# Fitting a nanobody to an archaeal glutamate ligase

The target is coenzyme F420:L-glutamate ligase from Archaea, possibly a single domain of it.

Target sequence: MNFEEVVKKRASVRKYSDKLPDIKNLIKCIEIANLAPSPGNIALIKYIIIEDQEKIDEIAEACQQDFIRGSQILIVVCSEQKNAETAYESRGKKYTKQHAGAVIEHLLLEITNLGMASCWVGAYSDMILKRILEIPEDIDIEAILPIGYQSRLDKTMQRKKPVLENRIFFGTWKNKYRKPYTKISD

Starting nanobody (VHH): QVQLQESGGGLVQAGDSLRLSCTTSGSVSSLRERGWFRQAPGEEREFGASISSGGSTFYADSVKGRFTISRDNAKNTVYLQMNSLKAEDTAVYYCAALPKGRRYGEERYDYWGQGTQVTVSS

Modelled complex:
Amino acid sequence: MNFEEVVKKRASVRKYSDKLPDIKNLIKCIEIANLAPSPGNIALIKYIIIEDQEKIDEIAEACQQDFIRGSQILIVVCSEQKNAETAYESRGKKYTKQHAGAVIEHLLLEITNLGMASCWVGAYSDMILKRILEIPEDIDIEAILPIGYQSRLDKTMQRKKPVLENRIFFGTWKNKYRKPYTKISD
Amino acid sequence: QVQLQESGGGLVQAGDSLRLSCTTSGSVSSLRERGWFRQAPGEEREFGASISSGGSTFYADSVKGRFTISRDNAKNTVYLQMNSLKAEDTAVYYCAALPKGRRYGEERYDYWGQGTQVTVSS
């Protein structure tokens, strides 16, 4: 599958088949995700892989999202500052979130490339999840990724082609027009 | 083998409460999940509420805050407490169970009771 096909195929899949993902493939996805750009090189992304069904049910309840129970494996993506000095700077927090987003998208793309499916879950109670997973207070939870194979019963539709008319500017903000090339005789 | 028996249905007025019970015969330890579905006349059966073997609970949006699922493991019984009942809650209520080894999915419940009628008059 070429890159553009992977990008087009990646979708927020919420119904999964009974097929169990291979943990070695998931570790490969994590290896690929760690190649993502790291602004300022200040963040360390860490991963909790959850295979226990009762733990998955507990997390699904904490997220109030039943579909999470349909996955056999979750990856909980966490972020940590590499040193305490950068933890308090507003730029440090920005760079950490940017890096985490890049890592998560790399994960989702490689999961898709290997024929699996996932969904980026961003709605949950941080306090409840940290208690369930024994995550320290100074570690941020960035996402929960339920992982499986897309069910034949899933009705996720292919995303529409984007409308870019008001999203691309040239030279300066709001300028929608490229200046005509003017050849100047020397 | 697992068999499910509902009880507690009936006729009530809007605003009333009703408690359904579902008793399981056979090995409850073989079940991942027990729950309640309902079917109004002419409609598809829809999920209401469920409780996992670990005690986690899940609710459809249409019943959140009004319905409470609970269990008594000593009696192999699951309860659905239905408060603030509305006419649209009128349906046949089915107890259902999902075996261990199955992925969660509303379409994957294997064991079903006979159903109990709940009628809410306005």

The target site combines acidic helical residues (Glu54, Asp57, Glu61, Asp66) with Arg69, the strand residue Gln72, and loops around Lys15 and Arg152. Numbering is sequential along each chain and follows no antibody scheme. Every substitution is in the binder, in its CDR loops.

No binder here has been made or tested; structures and outcomes alike are computed.

## Trial 1

Problem: The starting design has no reliable pose on the target. Is glycine in place of Ser52, with lysine in place of Gly54, a favourable change to CDR2?

Solution: No, it is predicted to be unfavourable, and the parent sequence stays. Neither design offers contacts to explain why.

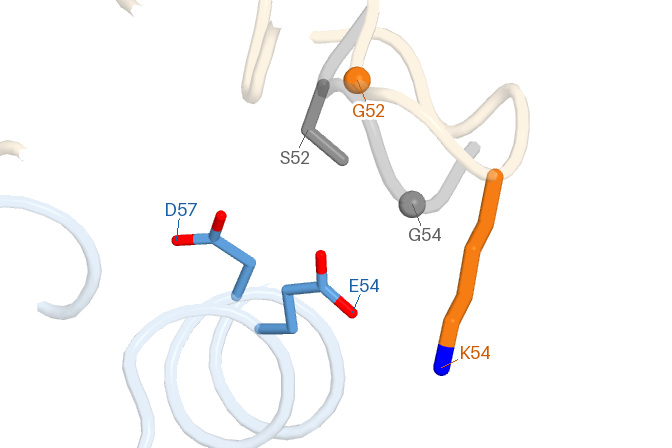
Lysine in place of Gly54 and glycine in place of Ser52 (old side chains gray, new orange), with target Glu54 and Asp57 (blue). Each close-up shows one of several predicted models, with close polar atoms joined by dashes; the description keeps to bonds found in a majority of the models.

## Trial 2

Problem: Still without contacts to consult, take asparagine in place of both Ser53 and Tyr59 in CDR2. Gain, loss or wash?

Solution: A predicted loss. The binder remains unsettled, so the cause is unclear.

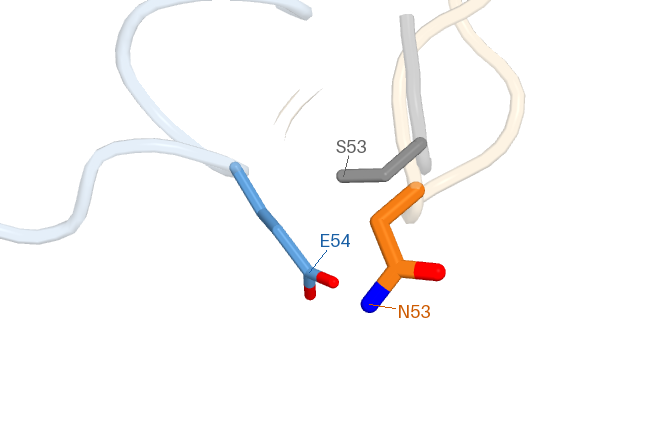
Asparagine in place of Ser53, with target Glu54.

## Trial 3

Problem: What follows for binding from proline in place of Ser56 (CDR2) and serine in place of Gly105 (CDR3), neither position having a known partner?

Solution: Enhanced binding is predicted, and this becomes the parent sequence. A definite pose emerges: Pro56 rests against target Glu61, while Ser105 hydrogen-bonds to the target's Tyr16 backbone and meets its Asp18. Both substitutions restrict backbone freedom and may steady their loops, but their effects cannot be separated.

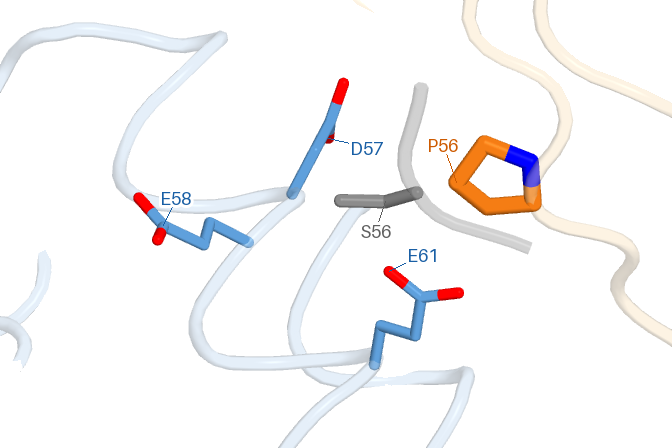
Proline in place of Ser56, with target Asp57, Glu58 and Glu61.

## Trial 4

Problem: The backbone of Tyr59 hydrogen-bonds to target Asp66, and CDR3's Arg108 forms a salt bridge with target Asp18. Are arginine in place of Tyr59 and glutamate in place of Arg108 favourable?

Solution: No, the prediction is unfavourable. Neither new residue holds a contact, and the binder shifts, gaining some bonds but losing others, including framework Lys64's salt bridge to target Asp66. Glu108 plausibly repels the aspartate that arginine attracts.

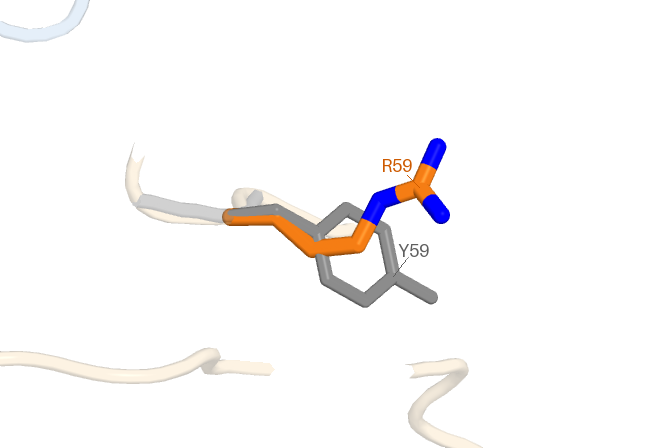
Arginine in place of Tyr59, with the old binder overlaid on the new pose and no target residue close enough to draw.

## Trial 5

Problem: In CDR3, Glu106 pairs with target Lys15, while Glu107 pairs with target Arg152 and hydrogen-bonds to its backbone and to neighbouring Ser151. Tyrosine in place of Glu106, leucine in place of Glu107: gain, loss or wash?

Solution: A computed loss. In a shifted pose, Tyr106 bonds to the backbone of target Phe67 and Leu107 lies against target Leu153. These contacts apparently cannot replace two acids facing basic loops.

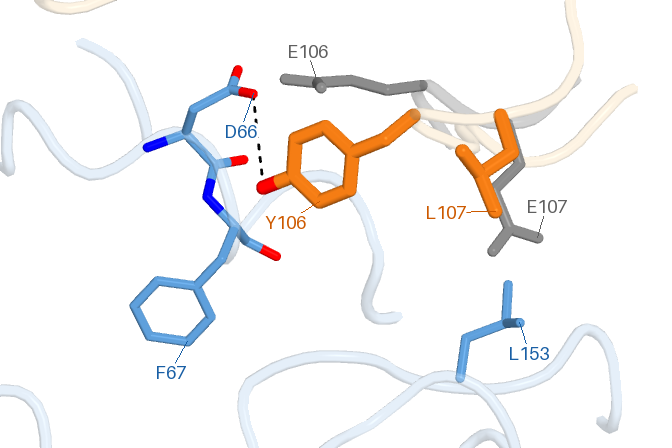
Leucine in place of Glu107 and tyrosine in place of Glu106, old binder overlaid on the new pose, with target Asp66, Phe67 and Leu153.

## Trial 6

Problem: CDR2's Phe58 lies against target Asp66 and Arg69, beside the backbone bond from binder Tyr59. What follows from glutamine in place of Phe58 and histidine in place of Tyr59?

Solution: Greatly reduced predicted binding, with no dependable pose. Histidine could still make a backbone bond, so losing the broad phenyl ring is the likelier cause.

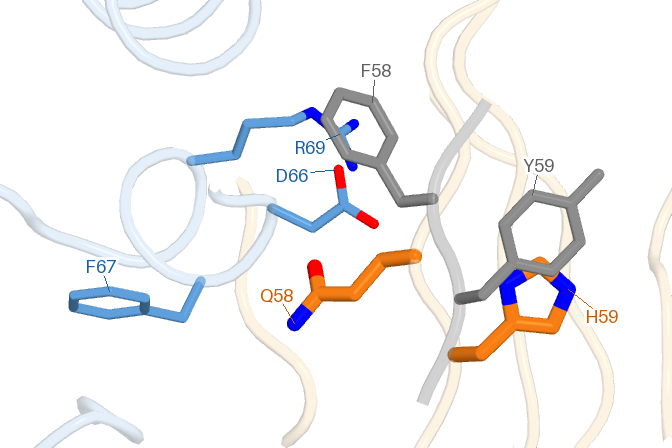
Glutamine in place of Phe58 and histidine in place of Tyr59, with target Asp66, Phe67 and Arg69.

## Trial 7

Problem: Ser52 hydrogen-bonds to target Arg69, and Ser105 to the target's Tyr16 backbone. Are isoleucine in place of Ser52 and threonine in place of Ser105 favourable?

Solution: They are predicted to be neutral, so the parent sequence stays. Ile52 only grazes target Asp57 and Arg69, whereas Thr105 keeps the bond, probably through its hydroxyl, and adds contact with target Ser17. Binder Arg103 gains contacts as Lys64 loses its salt bridge, so the changes may cancel.

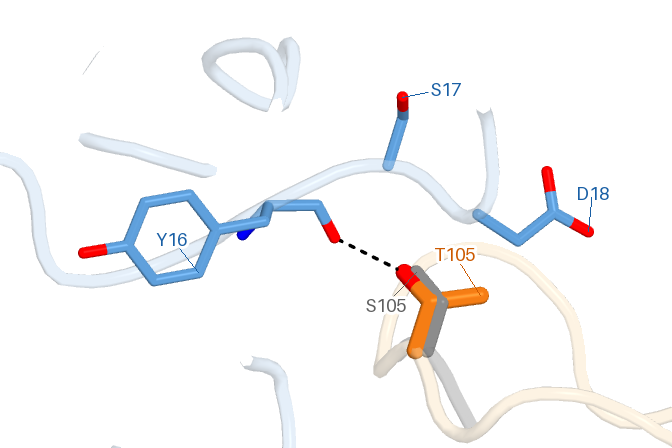
Threonine in place of Ser105, with target Tyr16, Ser17 and Asp18.

## Trial 8

Problem: Consider the same hydrogen-bonding serines. Glutamine in place of Ser52, asparagine in place of Ser105: gain, loss or wash?

Solution: A large predicted loss, and the pose becomes uncertain. Amides can hydrogen-bond too, but their longer reach may not fit at one or both positions.

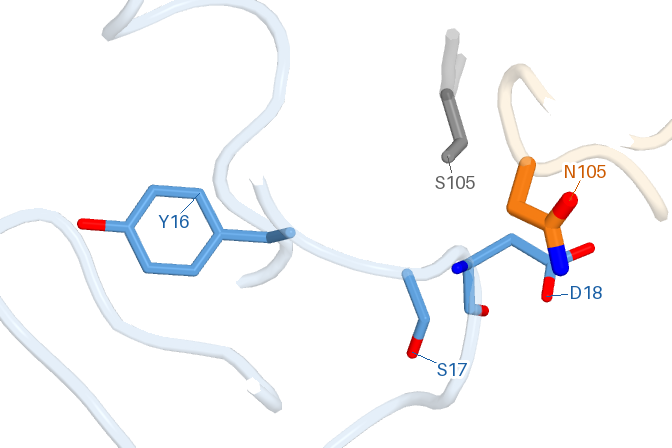
Asparagine in place of Ser105, overlaid on the parent's pose, with target Tyr16, Ser17 and Asp18.

## Trial 9

Problem: Pro56 touches target Glu61, and Glu106 pairs with target Lys15. What does tyrosine in place of each mean for binding?

Solution: Reduced binding is expected. Each tyrosine touches the old partner, but the salt bridge disappears, as do the hydrogen bonds from binder Ser52 and Ser105. As in trial 5, a ring seems a poor exchange for the charge at 106.

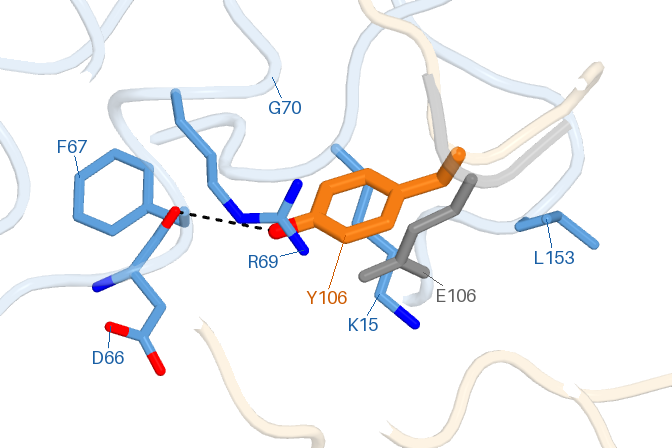
Tyrosine in place of Glu106, with target Lys15, Asp66, Phe67, Arg69, Gly70 and Leu153.

## Trial 10

Problem: Phe58 covers target Asp66 and Arg69, while Glu107 nestles among target Ser17, Ser151, Arg152 and Leu153. Are serine in place of Phe58 and isoleucine in place of Glu107 favourable?

Solution: No, they are predicted to be strongly unfavourable, leaving no trustworthy pose. Serine lacks the ring's surface and isoleucine the carboxylate's bonds; either could be responsible.

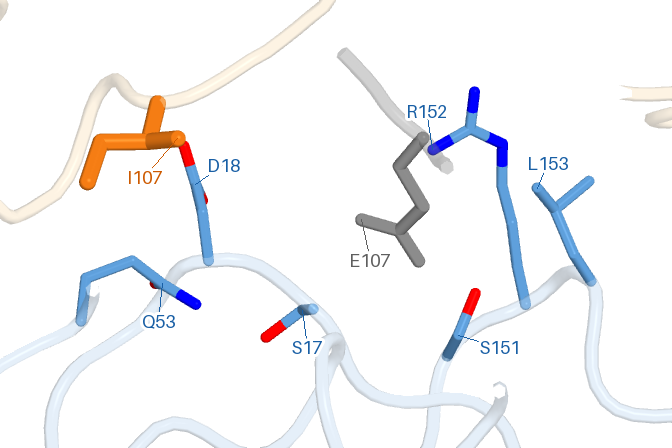
Isoleucine in place of Glu107, overlaid on the parent's pose, with target Ser17, Asp18, Gln53, Ser151, Arg152 and Leu153.

## Trial 11

Problem: CDR1's Glu33 forms a salt bridge with target Arg69, and Pro56 leans on target Glu61. Aspartate in place of Glu33, alanine in place of Pro56: gain, loss or wash?

Solution: A large predicted gain, and both enter the parent sequence. Asp33 keeps the bridge despite lying near the like-charged target Asp57, and Ala56 just brushes target Glu61. Binder Arg103 now meets target Leu20, though three hydrogen bonds vanish elsewhere. Smaller side chains may seat the binder better, but the contacts do not explain so large a gain.

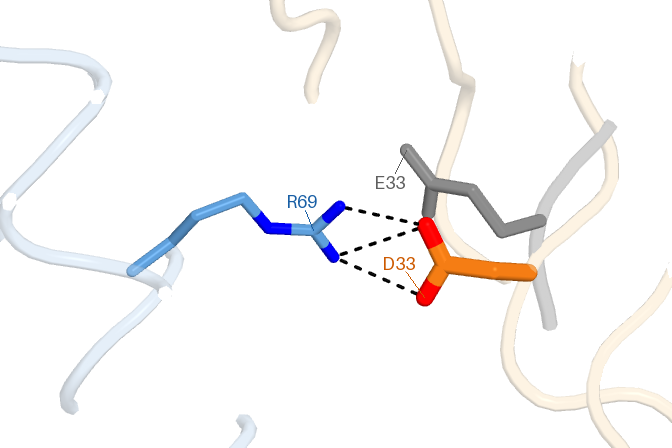
Aspartate in place of Glu33, with target Arg69.

## Trial 12

Problem: Ser52 now only skims target Asp57 and Arg69, while Phe58 presses on both and on target Asp66. What follows from asparagine in place of Ser52 and isoleucine in place of Phe58?

Solution: Sharply reduced predicted binding, without a settled pose. Position 58 may need a flat ring as well as hydrophobicity, although an amide at 52 is again a suspect.

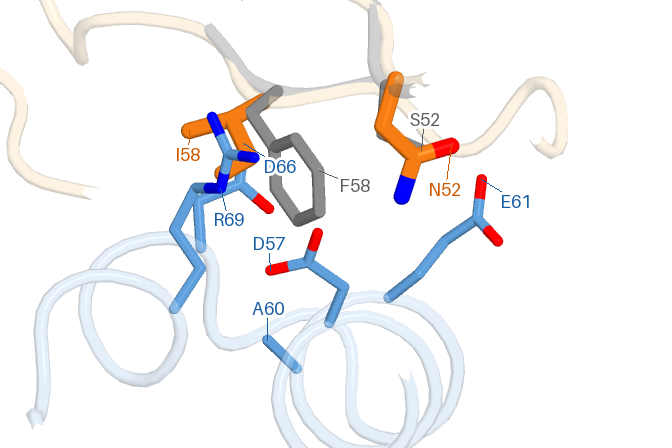
Isoleucine in place of Phe58 and asparagine in place of Ser52, overlaid on the parent's pose, with target Asp57, Ala60, Glu61, Asp66 and Arg69.

## Trial 13

Problem: Asp33 pairs with target Arg69, which CDR3's Tyr109 lightly touches. Are asparagine in place of Asp33 and arginine in place of Tyr109 favourable?

Solution: No, the computed effect is very unfavourable, and no clear pose survives. Removing an acid while adding a positive charge probably makes the target's arginine harder to accommodate.

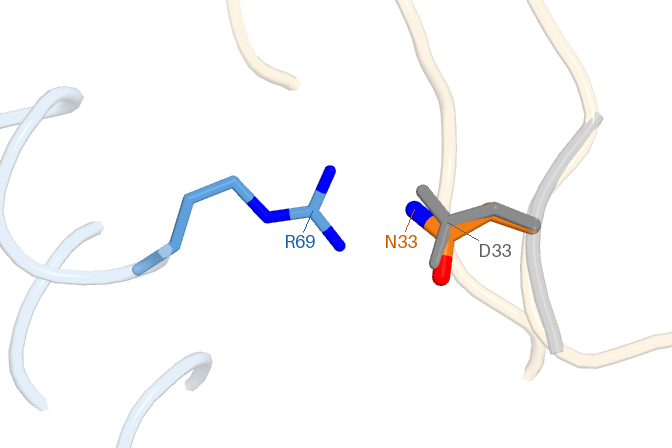
Asparagine in place of Asp33, overlaid on the parent's pose, with target Arg69.

## Trial 14

Problem: Neither Gly54 nor CDR3's Pro99 has a lasting target contact. Lysine in place of Gly54, glutamate in place of Pro99: gain, loss or wash?

Solution: A predicted gain, and both join the parent sequence. Lys54 forms a salt bridge with target Glu54, while Glu99 finds no steady partner. Binder Arg32 and Lys64 add hydrogen bonds to the target's Gln53 and Gln64 backbone, respectively. The new charge pair plausibly helps, yet the same lysine appears in trial 1's loss, so context may matter.

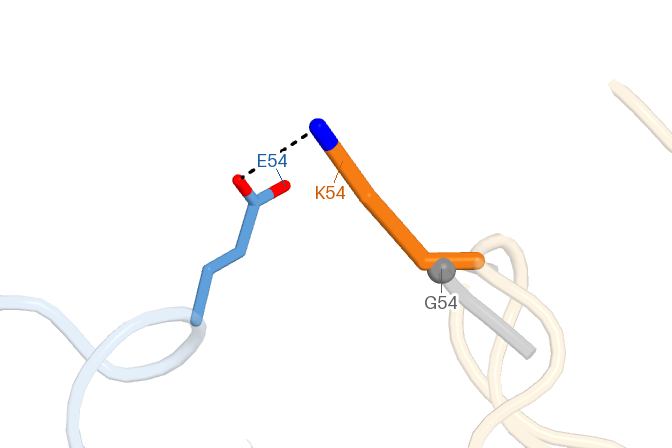
Lysine in place of Gly54, with target Glu54.

## Trial 15

Problem: Asp33 bridges to target Arg69. CDR3's Tyr104 lies against target Arg69 and Gly70, its backbone bonding to target Gln72. What follows from arginine in place of Asp33 and tryptophan in place of Tyr104?

Solution: Greatly reduced binding is predicted, with no reliable pose. Arg33 may repel the target's arginine, and tryptophan may be too bulky.

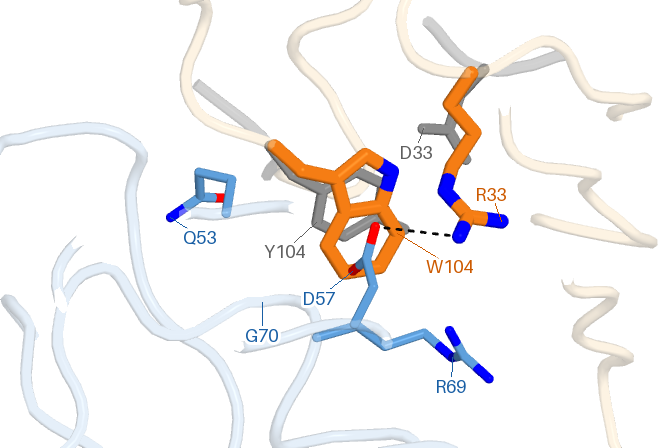
Tryptophan in place of Tyr104 and arginine in place of Asp33, with target Gln53, Asp57, Arg69 and Gly70.

## What the target wants

The best design comes from trial 14. It carries Asp33, Lys54, Ala56, Glu99 and Ser105, and is predicted to bind far better than the start.

Final sequence: QVQLQESGGGLVQAGDSLRLSCTTSGSVSSLRDRGWFRQAPGEEREFGASISSKGATFYADSVKGRFTISRDNAKNTVYLQMNSLKAEDTAVYYCAALEKGRRYSEERYDYWGQGTQVTVSS

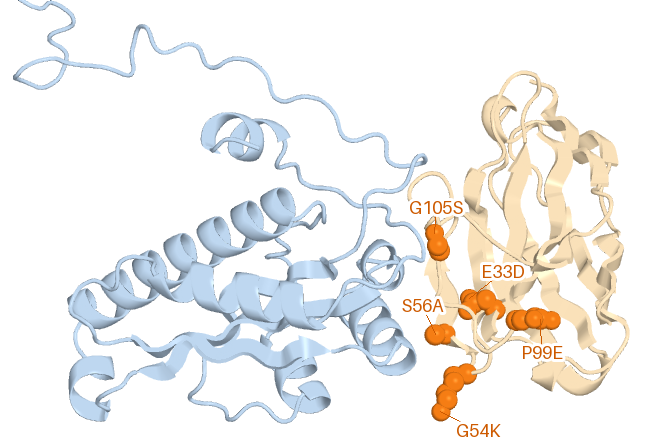
The final complex, target pale blue and binder pale orange, with side chains that differ from the start as orange spheres.

Substitutions come in pairs throughout, so each position's preference is an inference. The predictions favour surrounding target Arg69 with a short acid at binder position 33 and the rings of Phe58 and Tyr104. They also favour complementary charges: binder Arg32, Lys54, Lys64 and Arg108 meet target Asp57, Glu54, Asp66 and Asp18, respectively.

In CDR3, they favour a small hydroxyl side chain at 105 and glutamates at 106 and 107, facing the target's Lys15 and Arg152 loops, while binder Arg103 and Tyr104 hold target Gln72.

They argue against removing the acids at 33, 106 or 107, reversing the charge at 108, giving up the ring at 58, or putting amides at 52 and 105.